The target is an S-protein homolog from Linum (flax), possibly a single domain of it. The site in question combines an exposed strand edge with neighboring loops rich in aromatic and aliphatic side chains.

Target sequence: MAAVHKNLLPAVVLATALIVMAHPSTQKTIQITNKLSSKILIVHCGCQHVDLGGRTVEIDANYEWSFVPDTFGWSVFRCNLTVEDKRLSLVTFDKAKYHKELNFNYWVVYDDGVYGTDSIGIGERFIGGWK

Starting nanobody (VHH): QVQLQESGGGLVQAGGSLRLSCTTSGLTGLRYTLSWFRQAPGEEREFVGAIVGSNGRTDYADSVKGRFTISRDNAKNTFYLQMNSLKTEDTAVYYCAALVIYTGGSITLSAYWGQGTQVTVSS

Here is the predicted structure of the unmutated complex.
């Protein structure tokens, strides 16, 4: 029963499925893209009790992760971004914010700073500059 | 496949001690954090404590610090919650959970839960 509805509405859970069928429509993906003109980006993200580790992101490359939010630990993700000696720390997902209304939250790193998903999920807004 | 089973719950008098066990399978070679949660009737599930599988670092909720200790026995694939100086407020169903990081290709975070074990602290 639940499997039949998955293909018709991929972004919306329409069936009382076992956990597997509801998961794709409630799964969140967070993506960070390096759009710097000439530098590599170092990213270190995590949340309560989960450290995703440091990662080098080449120009035009993406770093992304997926999870199904629940009440126990995946409510806020934070990332430290480093370009050479410049740093920026940002919240890339907060369950208490509009981020939970979007299945895909993206952040783009430019030479002047970071841009991210706006509250309607179709635009980008400036989040912050390098420190 | 990751599986978790709690055991060791039961009835204990206030001031007493109890040790819960979480037997795990399917975690070998994975990056994970083992956590204990509890849920009293009519309340939301609350964090109790965690241990990181790779380095053994632990963290605890303020309400249990100094009374509860998480440890592990890698040879038995078992993690423990030692509960000392128990209070009636500690009465709850206790759950073991594994928070697993899969890193092949895209990163995926998954949670796996045990069935729970009842702890009842009587006055």
């Amino acid at each position: 029963m639940a499997a039949v509805h998955k293909n018709l509405l991929p972004a919306v859970v329409l069936a009382t499925a076992l956990i597997v069928m509801a998961h794709p429509s409630t799964q969140k993906t967070i993506q960070i893209t390096n759009k710097l003109s000439s530098k590599i980006l170092i990213v270190h993200c995590g949340c309560q009790h989960v450290d995703l580790g440091g990662r080098t992101v080449e120009i035009d490359a993406n770093y992304e992760w997926s999870f199904v939010p629940d009440t126990f630990g995946w409510s806020v993700f934070r990332c430290n971004l480093t370009v050479e000696d410049k740093r920026l720390s940002l919240v890339t997902f907060d369950k208490a914010k509009y981020h939970k209304e979007l299945n895909f939250n993206y952040w783009v790193v430019y030479d002047d700073g970071v841009y991210g998903t706006d509250s309607i999920g179709i635009g980008e807004r400036f989040i912050g500059g390098w420190k | 496949q990751v599986q978790l089973q709690e055991s060791g719950g039961g009835l204990v008098q206030a001031g007493g001690s109890l040790r819960l066990s979480c037997t795990t399978s399917g975690l070998t070679g994975l990056r994970y954090t083992l956590s204990w949660f509890r849920q009293a009737p009519g309340e939301e599930r609350e964090f109790v404590g965690a241990i990181v599988g790779s380095n053994g670092r632990t963290d605890y909720a303020d309400s249990v610090k100094g009374r509860f200790t998480i440890s592990r026995d890698n040879a038995k694939n078992t993690f423990y919650l030692q509960m000392n100086s128990l209070k009636t407020e500690d009465t709850a169903v206790y759950y073991c959970a594994a928070l697993v990081i899969y890193t092949g290709g895209s990163i995926t975070l998954s949670a796996y839960w045990g069935q729970g074990t009842q702890v009842t602290v009587s006055s």

Numbering runs sequentially along each chain and follows no antibody scheme. All structures and outcomes here were computed, so treat them as plausible predictions that no experiment has checked.

In the starting model, the binder's CDR3 paired its backbone with target S66 and laid hydrophobic side chains on the surrounding surface, while framework residues covered target H49 and F72. Each variant was compared with the reference, meaning the best design up to that point. Replacements always refer to the binder.

The first variant was R31->L in CDR1, where the arginine had hydrogen-bonded to the backbone of target D51. It scored below the reference and could not be placed reliably on the target. A leucine side chain cannot donate a hydrogen bond, so the replacement probably removed a useful polar anchor.

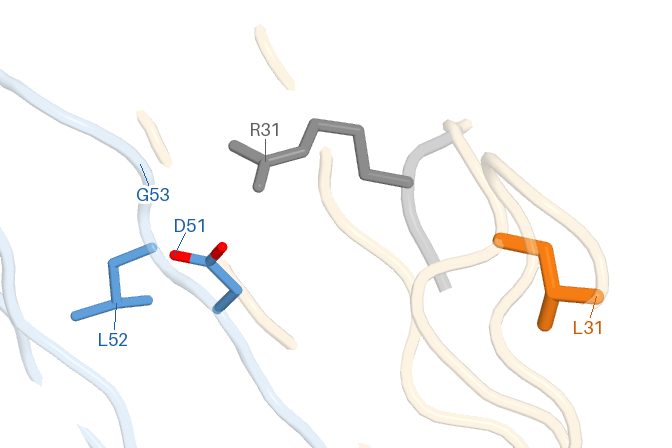
R31->L overlaid on the reference pose, with the old side chain in gray, the new one in orange, and target D51, L52 and G53 in blue. In every panel, a dashed line is a polar contact in that particular model; the discussion ignores those that don't recur across predictions.

Next came D59->H/L109->K/A111->R. D59 in CDR2 had hydrogen-bonded to target H49. In CDR3, L109 had nestled among target V50, L52, F67, W74 and F77, and A111 had rested on W74. This variant scored far below the reference, with no dependable binding geometry. Burying a lysine in such a hydrophobic pocket is the obvious suspect, although the other replacements may have contributed.

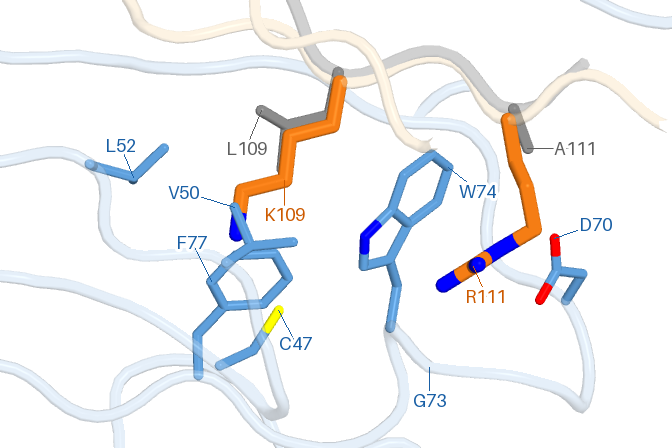
L109->K and A111->R overlaid on the reference pose, near target V50, L52, D70, W74 and F77.

D59->S/L99->A/S110->E changed the same partner of target H49 along with two CDR3 residues: L99 had lain against target V50 and W74, and S110 had grazed W74. The result was superior by the score and became the reference. S59 only brushed target H49, E110 made no lasting contact, and A99 sat against target F72 and W74. The neighbors adjusted too: binder I107 reached target L52, binder A111 and W113 engaged target T71, and the contacts of L109 with target V50 and A111 with target W74 disappeared. A smaller residue at 99 may have let CDR3 settle around the aromatic loop, but it was not tested alone.

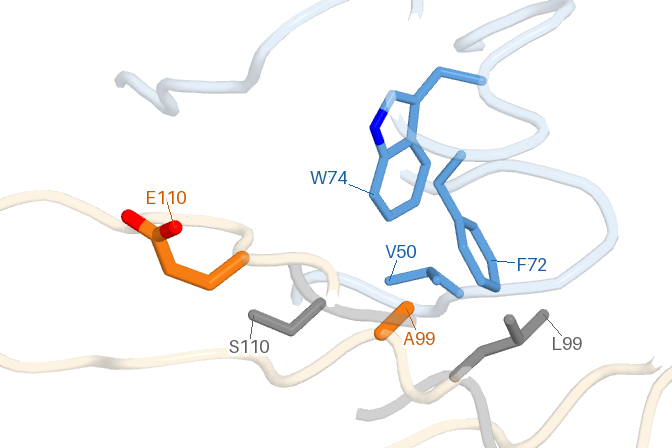
L99->A and S110->E with target V50, F72 and W74.

T103->A/G104->I/A111->N lay entirely within CDR3. T103 had skimmed target R55, G104 had no regular partner, and A111 had leaned on target T71 and F72. The variant scored below the reference. A103 and I104 gained nothing, while N111 hydrogen-bonded to target D70 and touched W74. However, binder A97 lost target F72 and binder W113 lost target T71, suggesting that the new bond did not repay the disturbed packing.

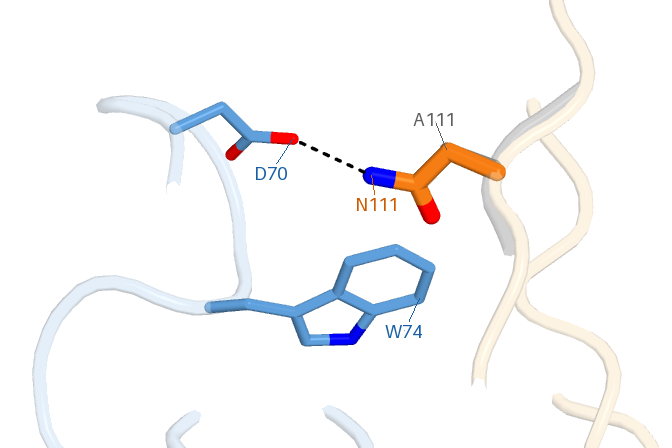
A111->N with target D70 and W74, the earlier binder overlaid on the new pose.

G105->L replaced a CDR3 glycine whose backbone had hydrogen-bonded to target R55. The score was essentially unchanged, and the glycine stayed. L105 made no persistent contact, so that backbone bond was apparently worth little here.

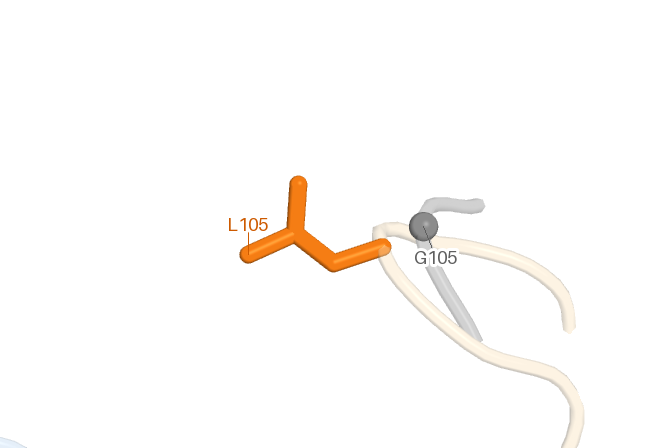
G105->L, with no target residue near enough to show.

In CDR1, T33->V replaced a threonine that had touched target H49 and hydrogen-bonded to its backbone. This variant scored above the reference and was carried forward. V33 lay against target V50, and binder A111 regained target W74, although binder W113 let go of target T71. Valine has nearly the shape of threonine, with a methyl in place of the hydroxyl, so this spot seemed to reward nonpolar contact more than the hydrogen bond.

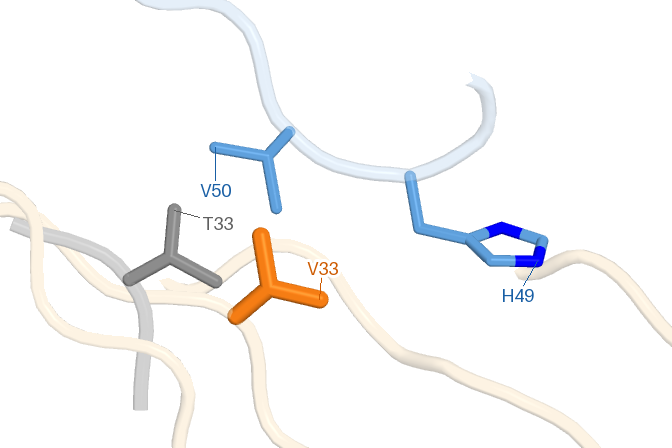
T33->V beside target H49 and V50.

Y32->N altered the adjacent CDR1 residue, which had no stable contact with the target. It scored about level with the reference and was not kept. The asparagine found no partner either, consistent with a position outside the interface.

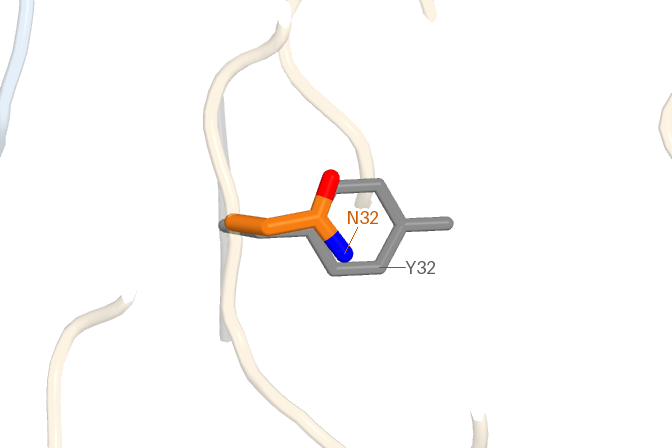
Y32->N, with no target residue within drawing distance.

V52->R changed a CDR2 valine that had no consistent target partner. By the score it was roughly a tie, and the reference stood. R52 just reached target D51, probably too loosely for their opposite charges to matter.

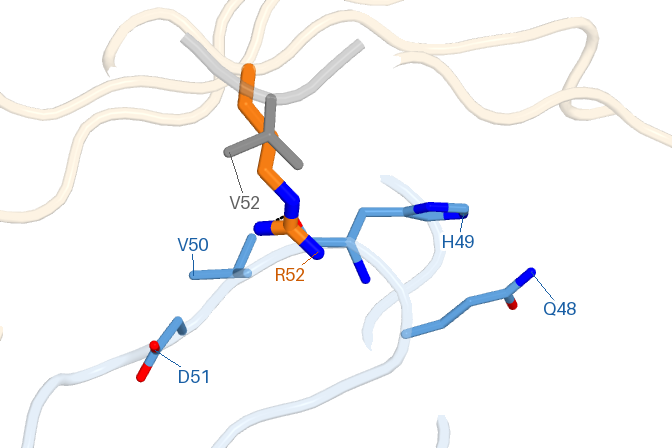
V52->R near target Q48, H49, V50 and D51.

S35->P/S106->W/I107->L involved both CDR1 and CDR3. S35 had touched target F72, and S106 had hydrogen-bonded to target E64. I107 had lain across target L52, R55, Y63 and W65 while pairing its backbone with E64 and S66. The variant was far inferior by the score, and its placement was uncertain. Proline could have distorted the binder's own strand, tryptophan could have crowded the target's, and leucine lacks the beta branching that suits isoleucine to strand pairing. These effects could not be separated.

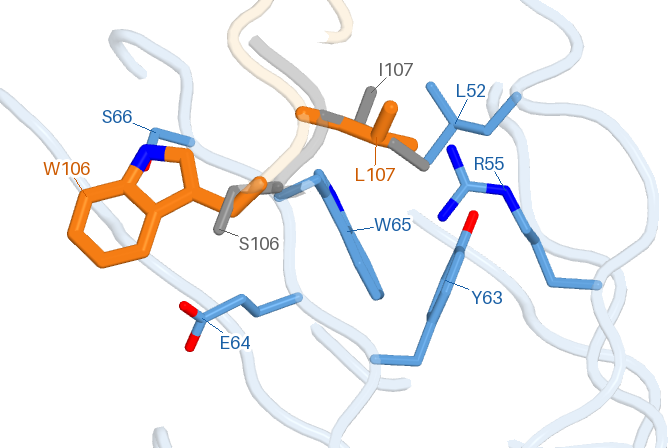
I107->L and S106->W with target L52, R55, Y63, E64, W65 and S66.

S106->E changed only the serine that had bonded to target E64. It scored below the reference. E106 formed a hydrogen bond to target S66 but also lay against E64, bringing two negative charges together. Their repulsion likely outweighed the new bond.

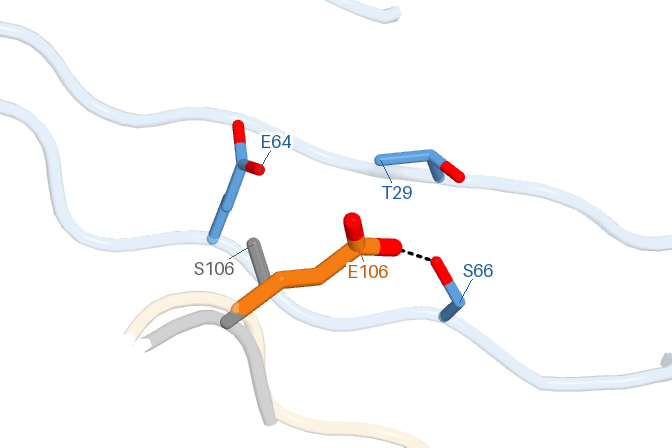
S106->E with target T29, E64 and S66.

R57->K exchanged one basic residue for another at a CDR2 position without a lasting target contact. The score hardly moved, and R57 was retained. The lysine also stayed unengaged, which presumably left the interface as it was.

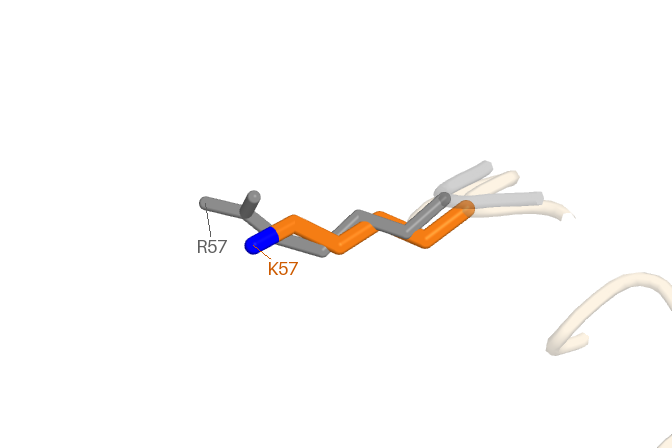
R57->K, with no target residue close enough to appear.

In V52->R/S59->D/T103->D, the valine had been free of the target, S59 had by now formed a hydrogen bond to target H49, and T103 had only skimmed target R55. The combination scored above the reference and took its place. R52 and D59 each brushed target H49, while D103 formed a salt bridge with target R55, which no longer touched binder I107. The charge pair is the most plausible explanation, since V52->R alone had been neutral and D59 restored the starting residue, but no variant isolated it.

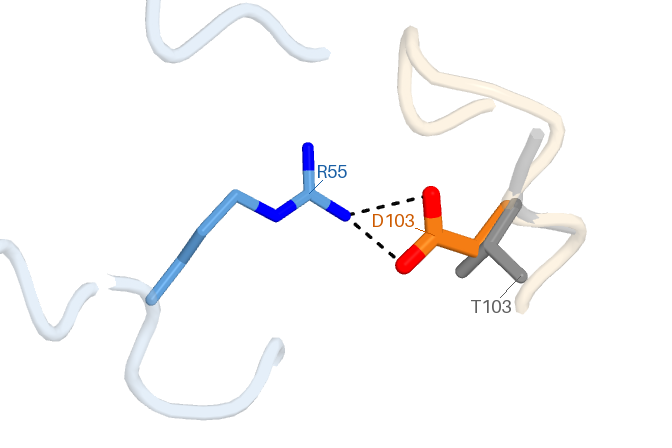
T103->D with target R55, the earlier binder overlaid on the new pose.

I101->Y/G105->Q/E110->Y returned to CDR3, where I101 had rested on target V50, the G105 backbone had bonded to target R55, and E110 had grazed target W74. It was inferior by the score. Y101 touched target V50 and L52 and hydrogen-bonded to the D51 backbone, Q105 lost the link to R55, and Y110 still only grazed W74. The contacts did not readily explain the drop, especially as losing the same R55 bond had been harmless with G105->L.

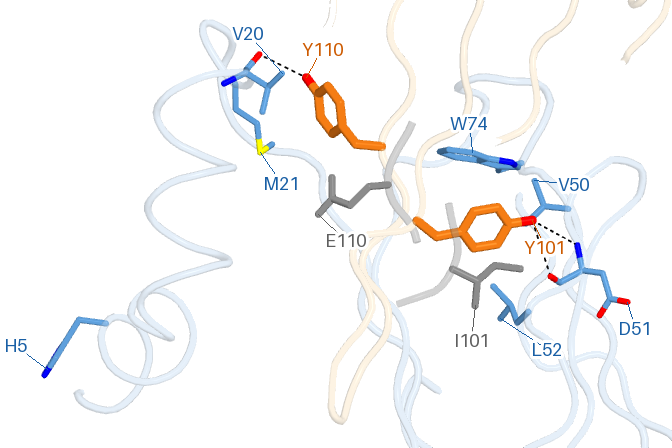
I101->Y and E110->Y with target residues including V50, D51, L52 and W74.

R31->P/A99->L/E110->L replaced the arginine bonded to the backbone of target D51 and L52, the alanine against target F72 and W74, and the glutamate at the edge of W74. It scored far below the reference, and the binder shifted on the target. P31 had no stable contact, L99 added target V50, and L110 brushed target I19. Binder W113 gained target T71, while binder A111 lost target W74. Losing the CDR1 anchor probably hurt, as it appeared to with R31->L, and the added bulk at 99 may have compounded it.

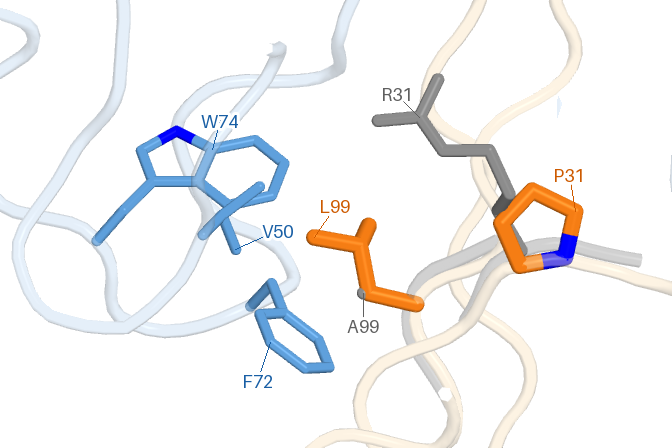
A99->L and R31->P with target V50, F72 and W74, the earlier binder overlaid on the new pose.

T58->L/A99->L/E110->K again changed the alanine against target F72 and W74 and the glutamate beside W74, this time with a CDR2 threonine that had no regular partner. The variant scored below the reference. Neither L58 nor K110 engaged the target. L99 once more added target V50, but binder S35 lost target F72. This fitted the idea that leucine crowded the aromatic loop, though the charge reversal at 110 or the change at 58 could also have mattered.

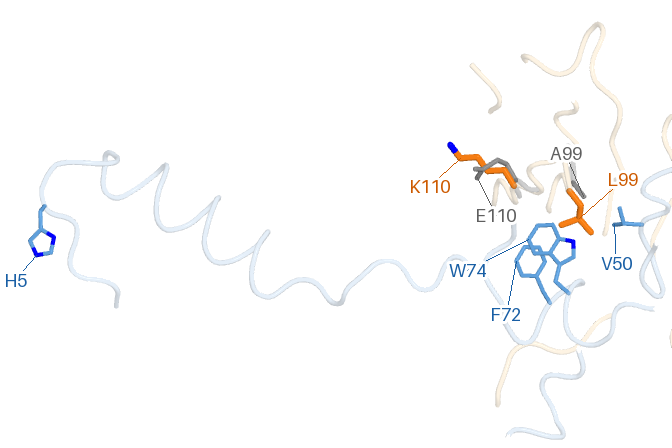
A99->L and E110->K with target H5, V50, F72 and W74.

A99->I/L109->H/A111->S altered CDR3 residues that had all touched target W74. A99 had also met target F72, A111 had met T71 and F72, and L109 had filled the pocket lined by L52, F67 and F77. By the score this was far inferior, and no trustworthy arrangement of the complex emerged. A polar histidine in the pocket was a likely cause, perhaps aggravated by a larger residue at 99 and a more polar one at 111.

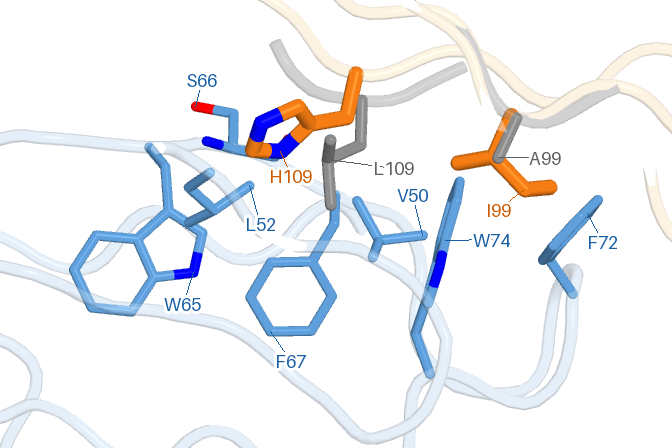
L109->H and A99->I overlaid on the reference pose, near target V50, L52, F67, F72 and W74.

R31->L/A97->W/I107->W replaced the arginine bonded to target D51 and L52, a CDR3 alanine touching target F72, and the isoleucine lying on target L52, Y63 and W65. It scored far below the reference, and the model could not settle on a binding mode. R31->L had already been unfavorable alone, and the tryptophans were probably too large for spaces occupied by alanine and isoleucine.

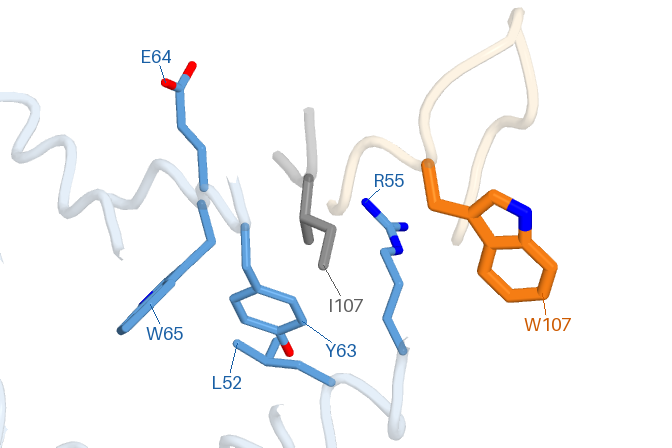
I107->W overlaid on the reference pose, with target L52, R55, Y63, E64 and W65.

In T108->D/L109->Y/Y112->H, all within CDR3, T108 had lightly touched target S66, L109 had occupied its hydrophobic pocket while pairing with the S66 backbone, and Y112 had no lasting contact. The variant was far inferior by the score, with a pose too uncertain to read contacts from. Tyrosine may have been too long and too polar at its tip for the pocket, although the accompanying replacements could share the blame.

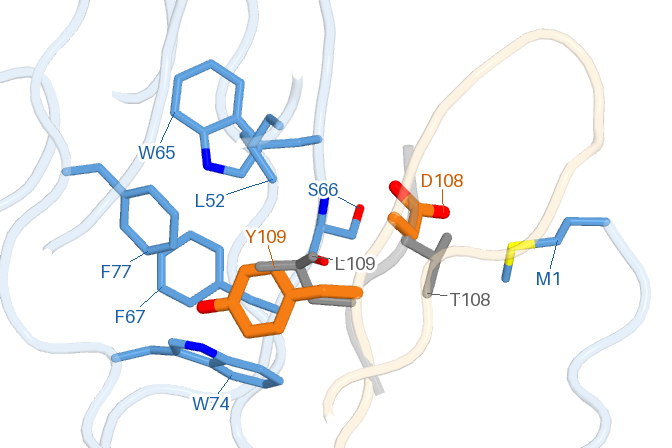
L109->Y and T108->D overlaid on the reference pose, near target L52, W65, S66, F67, W74 and F77.

The best design overall came from the V52->R/S59->D/T103->D variant. Because position 59 had returned to aspartate, its net difference from the start was T33->V/V52->R/L99->A/T103->D/S110->E. It scored far above the starting nanobody, and its interface was predicted with moderate confidence.

Final sequence: QVQLQESGGGLVQAGGSLRLSCTTSGLTGLRYVLSWFRQAPGEEREFVGAIRGSNGRTDYADSVKGRFTISRDNAKNTFYLQMNSLKTEDTAVYYCAAAVIYDGGSITLEAYWGQGTQVTVSS

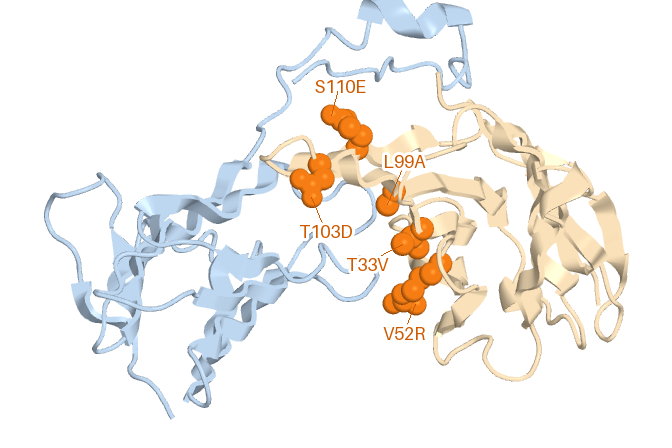
The final complex, with the target in pale blue, the binder in pale orange, and side chains that differ from the start as orange spheres.

For this target, the predictions favored a CDR3 that paired its backbone with target E64 and S66 and presented medium-sized aliphatic side chains: I107 against target L52, Y63 and W65, and L109 among target L52, F67, W74 and F77. Every variant that changed either residue fell far behind, though always in the company of other replacements. Around target F72 and W74, they favored small binder residues (S35, A97, A99 and A111), with framework F37 and W113 also meeting F72. Framework F47 covered target H49, and valine was preferred to threonine at binder position 33.

Among polar contacts, the predictions favored binder R31 reaching the backbone of target D51 and L52, a small neutral hydrogen-bonding residue at 106 beside target E64, and probably an acid at 103 facing target R55. Binder positions 32, 52, 57 and 105 each tolerated the single replacement tried. The predictions argued against removing R31 or placing a negative charge at 106 and, less directly, against extra bulk at 97, 99 or 107 and charged or polar groups at 109.